Engineer: The target is a glyoxalase from an unclassified Roseovarius.

Target sequence: MRIKYLHTMVRVKDLEATQRFFGLLGLKETRRWDNDGGRFTLVFMAPEGQEECPVELTYNWDGDEDLPSDSRHFGHLAYATSNIYDLCQHLMDNGVTINRPPRDGRMAFVRSPDNISVELLQEGDALAPAEPWTSMENIGHW

Starting minibinder: GALSPADRRWLDYFQRLGEPYIEKWRDYFRRTGSPAGAEFDRLLDRAYAAGSLEEFVDAYNAMNRLYLDDKRRQ

Predicted starting complex, target first:
């Protein structure tokens, strides 16, 4: 008997903003369902080559109750990147707060528009420490 | 054409998610005997014979539209 991971679903209040956020990380929309009968939209996003293990974004057209995604129950999603400095700079240039900056050239945390925590990890060896990253302070929780 | 295992997995998943809504619409057309029932049956056949997610979703949304339009006429 075997088991395989398929996908994780998260609920979102702002689908466009959330798709843009994951797009900045390099994920692409792989599948979509605008379900008129259920009045929701499902969007599946994944990095190239991992289309069968997406994050599923669920948007209810009639709204959701408050989604306090900063609770400690749900930890985070994690993605690896080829260059954590370049990715964090790209995110900052597009208005994303770096909650935990990559001071060690290895790891950073950001949050989606609905406060889903995302861990970013440098592939391979940590990058050499560099400004501005070494001097940046944490902002908020992750 | 033939579906890859991955394409079949996603098509099966969407069909399963859609079943409660399709069954609601099917029950409506059976219960009312509406003249639109024949078109509903054709859309239903198309949805379960779909060879892609896009074909399934198109048929699914058409079934919902037919249901809502029929209810407005009643």
């Amino acid at each position: 008997m075997r088991i395989k991971y398929l996908h994780t679903m998260v609920r979102v209040k702002d689908l466009e903003a959330t798709q843009r956020f994951f797009g900045l990380l390099g994920l692409k929309e792989t599948r979509r369902w605008d379900n008129d009968g259920g009045r929701f939209t499902l969007v599946f996003m994944a990095p190239e080559g991992q289309e069968e293990c997406p994050v599923e974004l669920t948007y209810n057209w009639d709204g959701d109750e408050d989604l306090p995604s900063d609770s400690r129950h749900f930890g985070h999603l994690a993605y690896a990147t080829s260059n954590i400095y370049d990715l964090c700079q790209h995110l900052m240039d597009n208005g994303v707060t770096i909650n935990r900056p990559p001071r060690d050239g290895r790891m950073a945390f950001v949050r989606s528009p609905d406060n889903i925590s995302v861990e970013l990890l440098q592939e391979g060896d940590a990058l050499a420490p560099a400004e501005p990253w070494t001097s940046m302070e944490n902002i908020g929780h992750w | 054409g033939a579906l890859s295992p991955a394409d079949r997995r996603w098509l099966d998943y969407f069909q399963r998610l859609g079943e409660p809504y399709i069954e609601k619409w099917r029950d409506y057309f059976r219960r009312t005997g509406s003249p639109a029932g024949a078109e509903f049956d054709r859309l239903l056949d198309r949805a379960y014979a779909a060879g892609s997610l896009e074909e399934f979703v198109d048929a699914y949304n058409a079934m919902n539209r037919l249901y809502l339009d029929d209810k407005r006429r009643q």

Analyst: All the structures are computed, and so is every verdict on whether a change helps binding, harms it or leaves it alone.

Engineer: The first step is A6L, in the binder's first helix. How does it fare?

Analyst: It ranks worse. The binder's A6 rests against the target's E52, and with leucine there the prediction finds no reliable placement for the binder. The larger side chain may be awkward beside that loop, but there are no new contacts to check. Alanine stays.

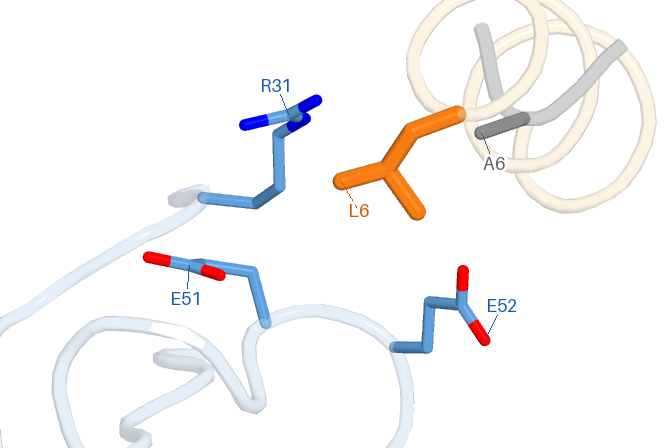
A6L beside target R31, E51 and E52, with the old side chain gray, the new one orange and the target's residues blue. Each close-up shows one of several predicted models, with close polar atoms joined by dashes; the text follows the consensus of the predictions, so the two can differ.

Engineer: What about N64F, in the third helix?

Analyst: That comes out ahead and becomes the parent sequence. Phenylalanine lies against the target's D36 and G37, as asparagine did, and the binder's W10 picks up a contact with target H7. Glycine leaves its backbone exposed, so a flat ring probably covers this loop better than a small amide does.

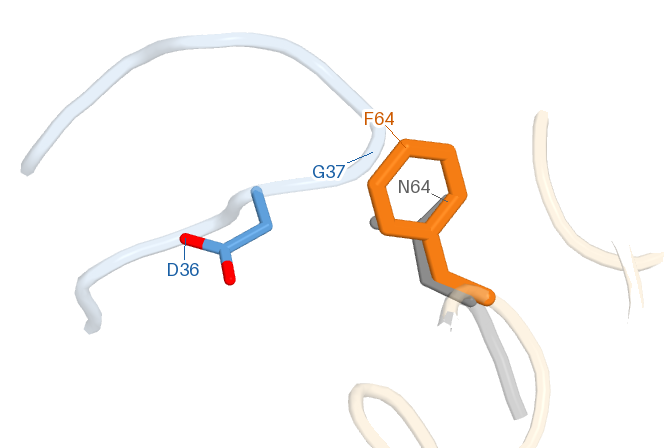
N64F with target D36 and G37.

Engineer: Next is A6T+W10H+N61R.

Analyst: The combination ranks worse, so the parent sequence stands. T6 adds a hydrogen bond to target E52. H10 bonds to target R31 and still touches F44, but gives up tryptophan's contacts with H7, P54 and E52. R61 finds no lasting partner. Elsewhere, binder D7 gains a salt bridge to target R31, while binder R9 loses its bond to the E52 backbone. The smaller ring may cost more than the new polar contacts return, though no change can be blamed individually.

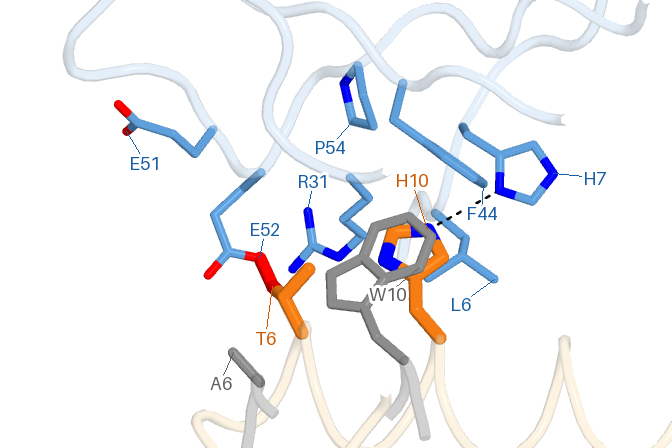
W10H and A6T, with target residues including H7, R31, F44, E52 and P54.

Engineer: Y60F removes only a hydroxyl. What happens?

Analyst: It falls far behind in the prediction and is dropped. The binder's Y60 lies against target W33 and N35 and hydrogen-bonds to N35. Phenylalanine keeps the ring but cannot make that bond, and the complex is no longer modelled with confidence. That suggests the hydroxyl helps fix the third helix in place.

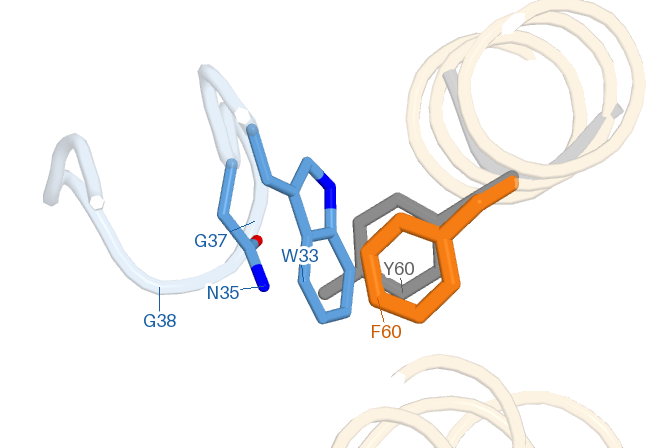
Y60F with target W33, N35, G37 and G38.

Engineer: And Y21W, back in the first helix?

Analyst: Far worse in the ranking, so tyrosine stays. It normally covers the target's G37, G38 and F40, where a loop meets a strand. With tryptophan, no dependable binding arrangement emerges. The fused rings may be the wrong shape for that surface.

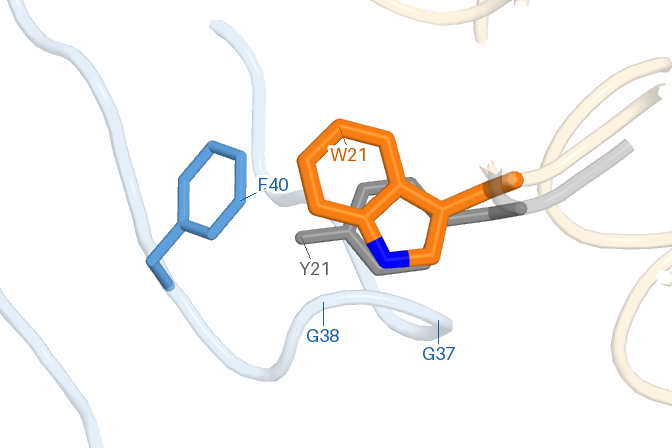
Y21W with target G37, G38 and F40.

Engineer: How does Y21N do at the same position?

Analyst: It also ranks far worse and is discarded, with the binder's position left uncertain. Asparagine offers little surface to lay over the target's glycines and F40. Since a larger and a smaller residue both lose, this spot seems to favor something close to tyrosine's size and shape.

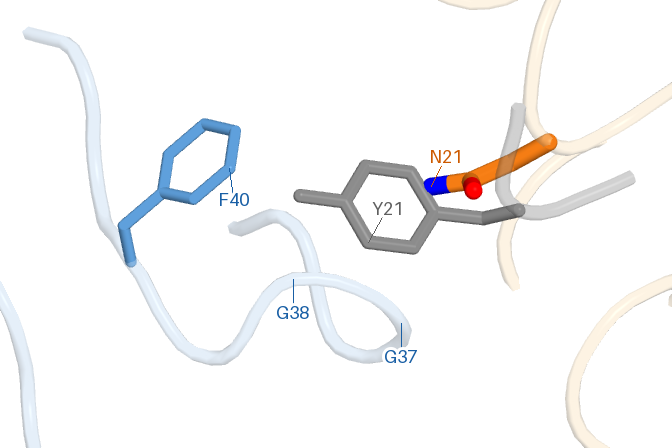
Y21N with target G37, G38 and F40.

Engineer: Then Y13F+L17F+N61S?

Analyst: That set comes out far behind and is not kept. In the parent sequence, Y13 touches target H7 and F44 and hydrogen-bonds to E56, L17 leans on target W33, and N61 only grazes target D34. The variant has no trustworthy docked structure. Losing the hydroxyl at 13 or crowding W33 from 17 could be responsible, but this step cannot separate the changes.

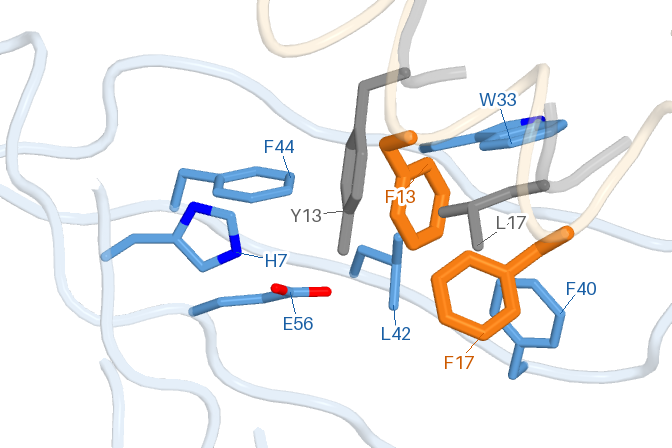
Y13F and L17F laid onto the earlier design's pose, with target residues including H7, W33, F44 and E56.

Engineer: What does Y13N+F14M+G18V give?

Analyst: A far worse ranking, and the parent sequence is unchanged. The binder loses the ring of Y13, beside target H7 and F44, and that of F14, against target W33 and F44. Valine also adds bulk where G18 skims W33. The prediction cannot settle on a complex. Stripping aromatic rings from the middle of the interface is a plausible cause, though valine may contribute.

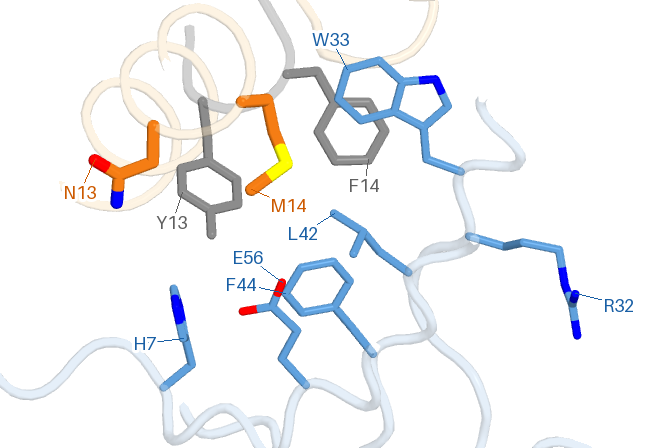
F14M and Y13N, with target residues including H7, W33, F44 and E56.

Engineer: What about G18D by itself?

Analyst: It ranks far worse, with no convincing placement, so glycine remains. Although the binder's G18 hardly contacts target W33, there may be little room for a side chain here, particularly one that brings a charge up to an aromatic surface. A shortage of room would also fit the valine variant.

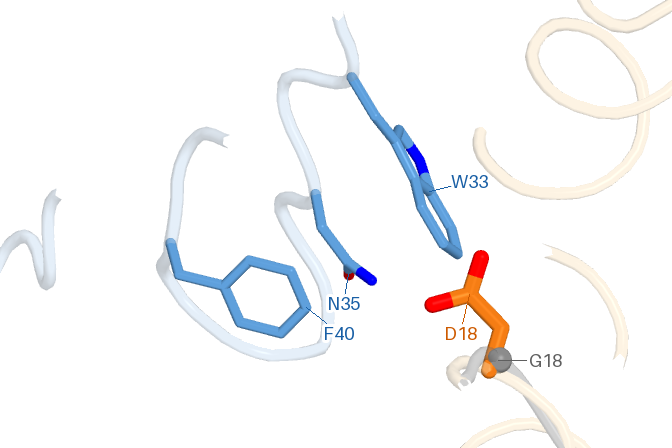
G18D laid onto the earlier design's pose, with target W33, N35 and F40.

Engineer: The next step is V57I, in the third helix.

Analyst: This one ranks better and is carried forward. Valine and isoleucine both sit against the target's W33, so the partner is unchanged. Isoleucine keeps the branched, nonpolar character and adds a carbon, which probably fills the space beside the tryptophan more fully.

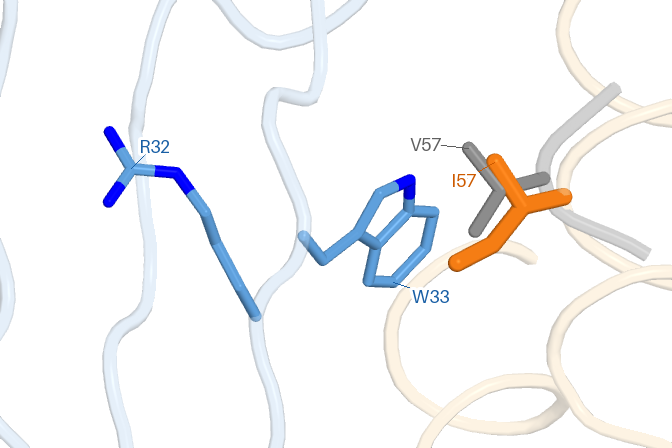
V57I with target R32 and W33.

Engineer: How about W10Y?

Analyst: The prediction puts it behind, and tryptophan stays. Tyrosine retains target R31 and F44 but no longer reaches H7 or P54. Binder A6 loses touch with target E52, and binder R9 loses its hydrogen bonds to H7 and the E52 backbone, ending up near the similarly charged target K4. A salt bridge from binder D7 to target R31 appears, but apparently does not make up for this loosening.

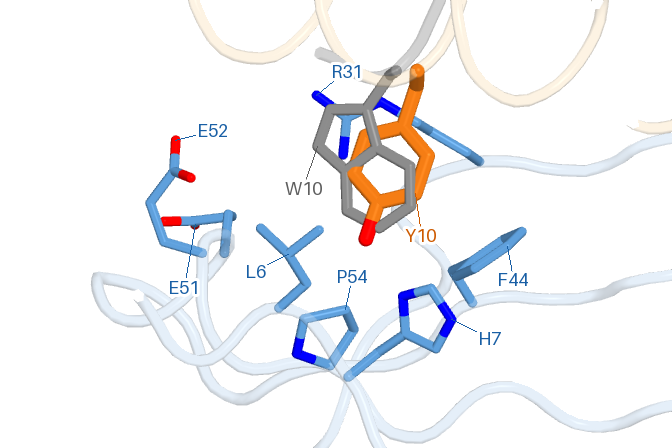
W10Y, with target residues including H7, R31, F44, E52 and P54.

Engineer: And F56W+Y60K+F64K?

Analyst: It lands far behind and is set aside, with no credible bound structure. The binder's F56 and Y60 both contact target W33, Y60 bonds to N35, and F64 covers D36 and G37. This variant enlarges the first ring and swaps the others for flexible, charged lysines. Given Y60F, losing that tyrosine might be enough, but the individual effects are unknown.

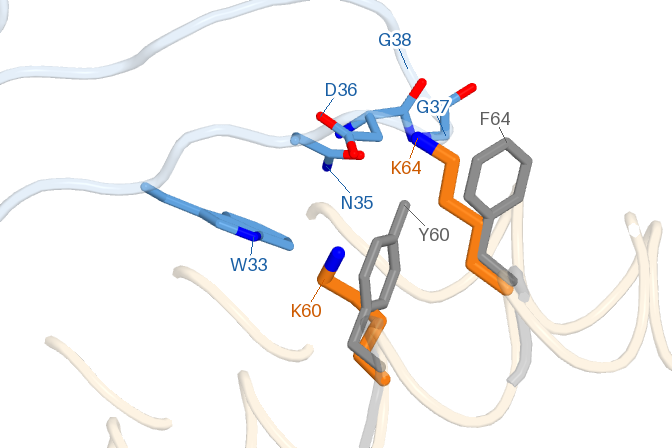
Y60K and F64K laid onto the earlier design's pose, with target W33, N35, D36, G37 and G38.

Engineer: What does N61D do?

Analyst: It comes out ahead, giving a new parent sequence. The binder's N61 only brushed target D34, and aspartate has no persistent contact with the target. Binder Y21 also loses its contact with target G37. The contacts don't explain this gain.

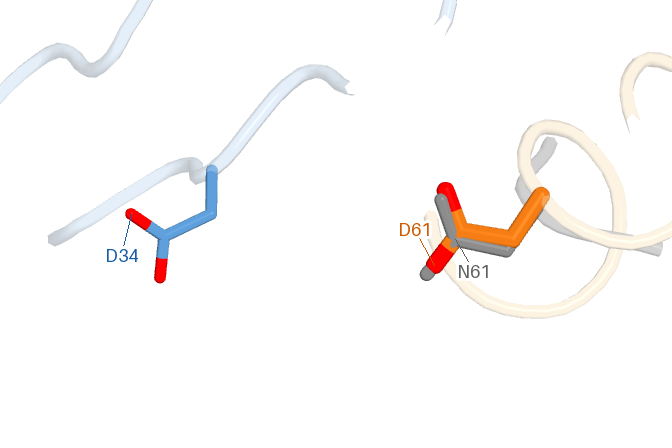
N61D with target D34.

Engineer: Next, F14L.

Analyst: That ranks worse, so phenylalanine is retained. The binder's F14 spans target W33 and F44, whereas leucine reaches only W33. Binder W10 also loses its hydrogen bond to target E52, although the salt bridge between binder D7 and target R31 forms. Being hydrophobic seems insufficient here; the ring's reach across both aromatic residues probably matters.

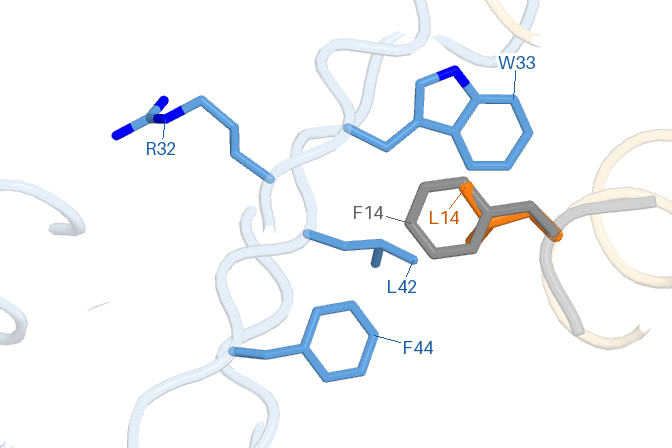
F14L with target R32, W33, L42 and F44.

Engineer: How does R9L+W10K+F64R turn out?

Analyst: It ranks far worse and goes no further, as the binder cannot be placed with any certainty. Binder R9 had touched target L6, hydrogen-bonded to H7 and held E52 through both a salt bridge and a backbone bond. Leucine can make none of those polar links. Meanwhile, charged chains replace the W10 ring on target R31, F44, E52 and P54, and the F64 ring on D36 and G37. Both ends of the interface are probably weakened, and the blame cannot be divided.

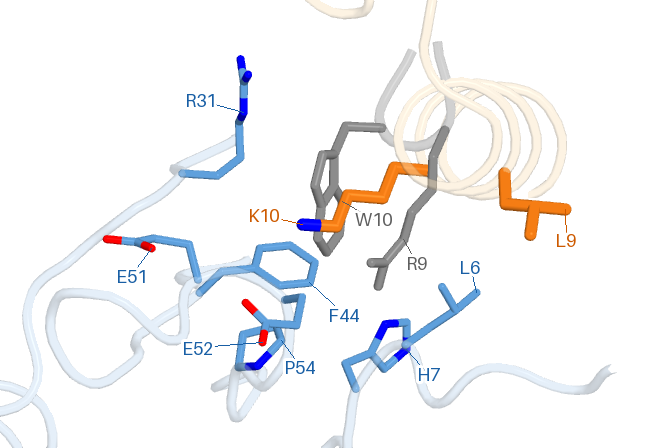
W10K and R9L, with target residues including L6, H7, R31, F44 and E52.

Engineer: What about A6L on the current parent sequence?

Analyst: It comes out behind and is not adopted. This time there is a structure to read: leucine touches target E51 as well as E52, and binder D7 pairs with target R31. However, binder R9 loses its bond to H7 and its salt bridge to E52, and binder W10 loses its bond to E52. The added bulk seems to disturb its neighbors' polar contacts.

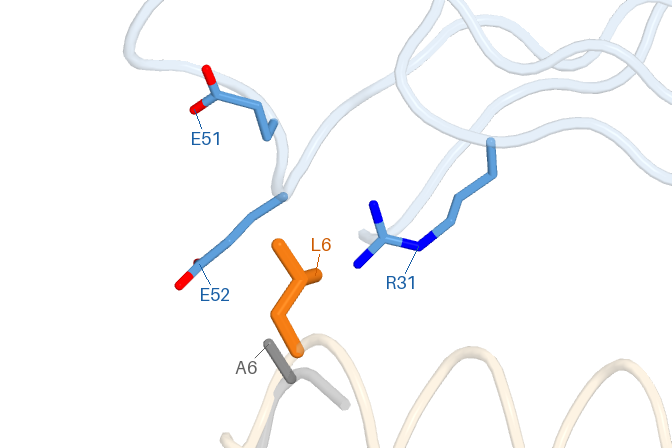
A6L with target R31, E51 and E52.

Engineer: And A6L+W10Y+L53V?

Analyst: Together they rank better and become the parent sequence. Binder L6 now rests on target E51. Y10 keeps target R31 and F44, gives up E52 and P54, and hydrogen-bonds to T30. V53 touches R31, as leucine did. Target R31 also gains salt bridges from binder D7 and E54 and a contact with binder F14, while binder R9 loses its H7 bond and E52 salt bridge.

A6L and W10Y each lost as single changes, and L53V never appears alone, so the credit belongs to the set. Perhaps the smaller residues at 10 and 53 let the binder close around R31. The D7 salt bridge is unlikely to be the whole explanation, since losing variants have it too.

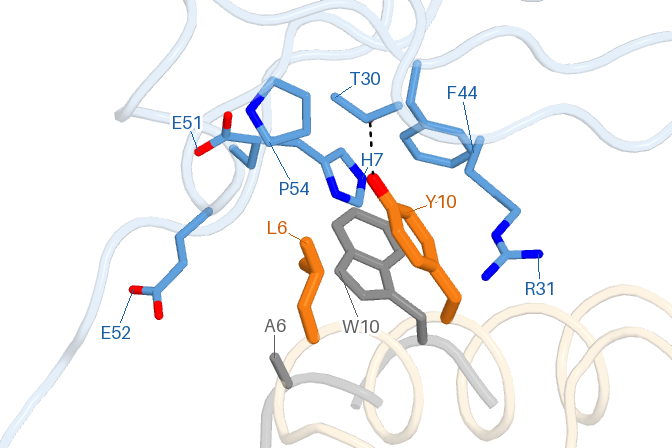
W10Y and A6L, with target residues including T30, R31, F44, E51 and E52.

Engineer: Which design is best overall?

Analyst: That last one, which ranks far better than the start and has a confidently predicted interface. It carries A6L+W10Y+L53V+V57I+N61D+N64F.

Final sequence: GALSPLDRRYLDYFQRLGEPYIEKWRDYFRRTGSPAGAEFDRLLDRAYAAGSVEEFIDAYDAMFRLYLDDKRRQ

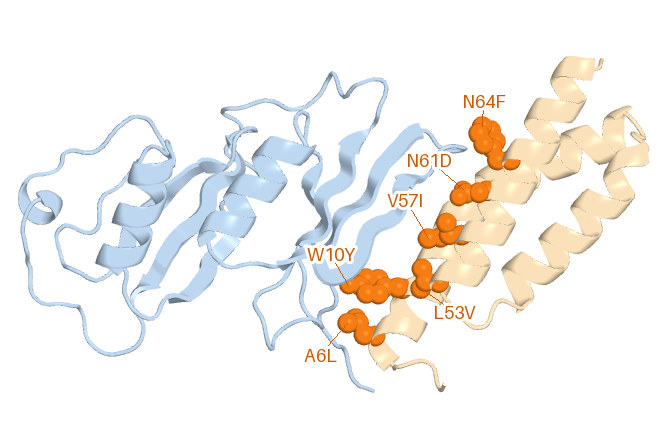
The final complex, with the target pale blue, the binder pale orange and the side chains that differ from the start shown as orange spheres.

Engineer: So what does this target want from a binder?

Analyst: The predictions favor aromatic and nonpolar cover over the target's W33 and F44. On the binder, that means phenylalanine at 14 spanning both, with F56 and isoleucine at 57 against W33. They favor tyrosine at 60, bonding to target N35, and the best design keeps Y13 bonded to target E56. Over the target's glycine-containing loop they favor rings: tyrosine at 21 and phenylalanine at 64, with W25 alongside.

Around target R31, the favored arrangement combines binder Y10 and V53 with acidic side chains at 7 and 54, while binder L6 and R9 meet the target's E51 and E52. Aspartate at binder 61 is preferred for no visible reason.

The predictions argue against removing the hydroxyl at 60, resizing the residue at 21, putting leucine at 14 or aspartate at 18, and combinations that trade interface rings for charged chains. Positions 6, 10 and 53 are best judged together, because changes that lower predicted binding singly can raise it in combination.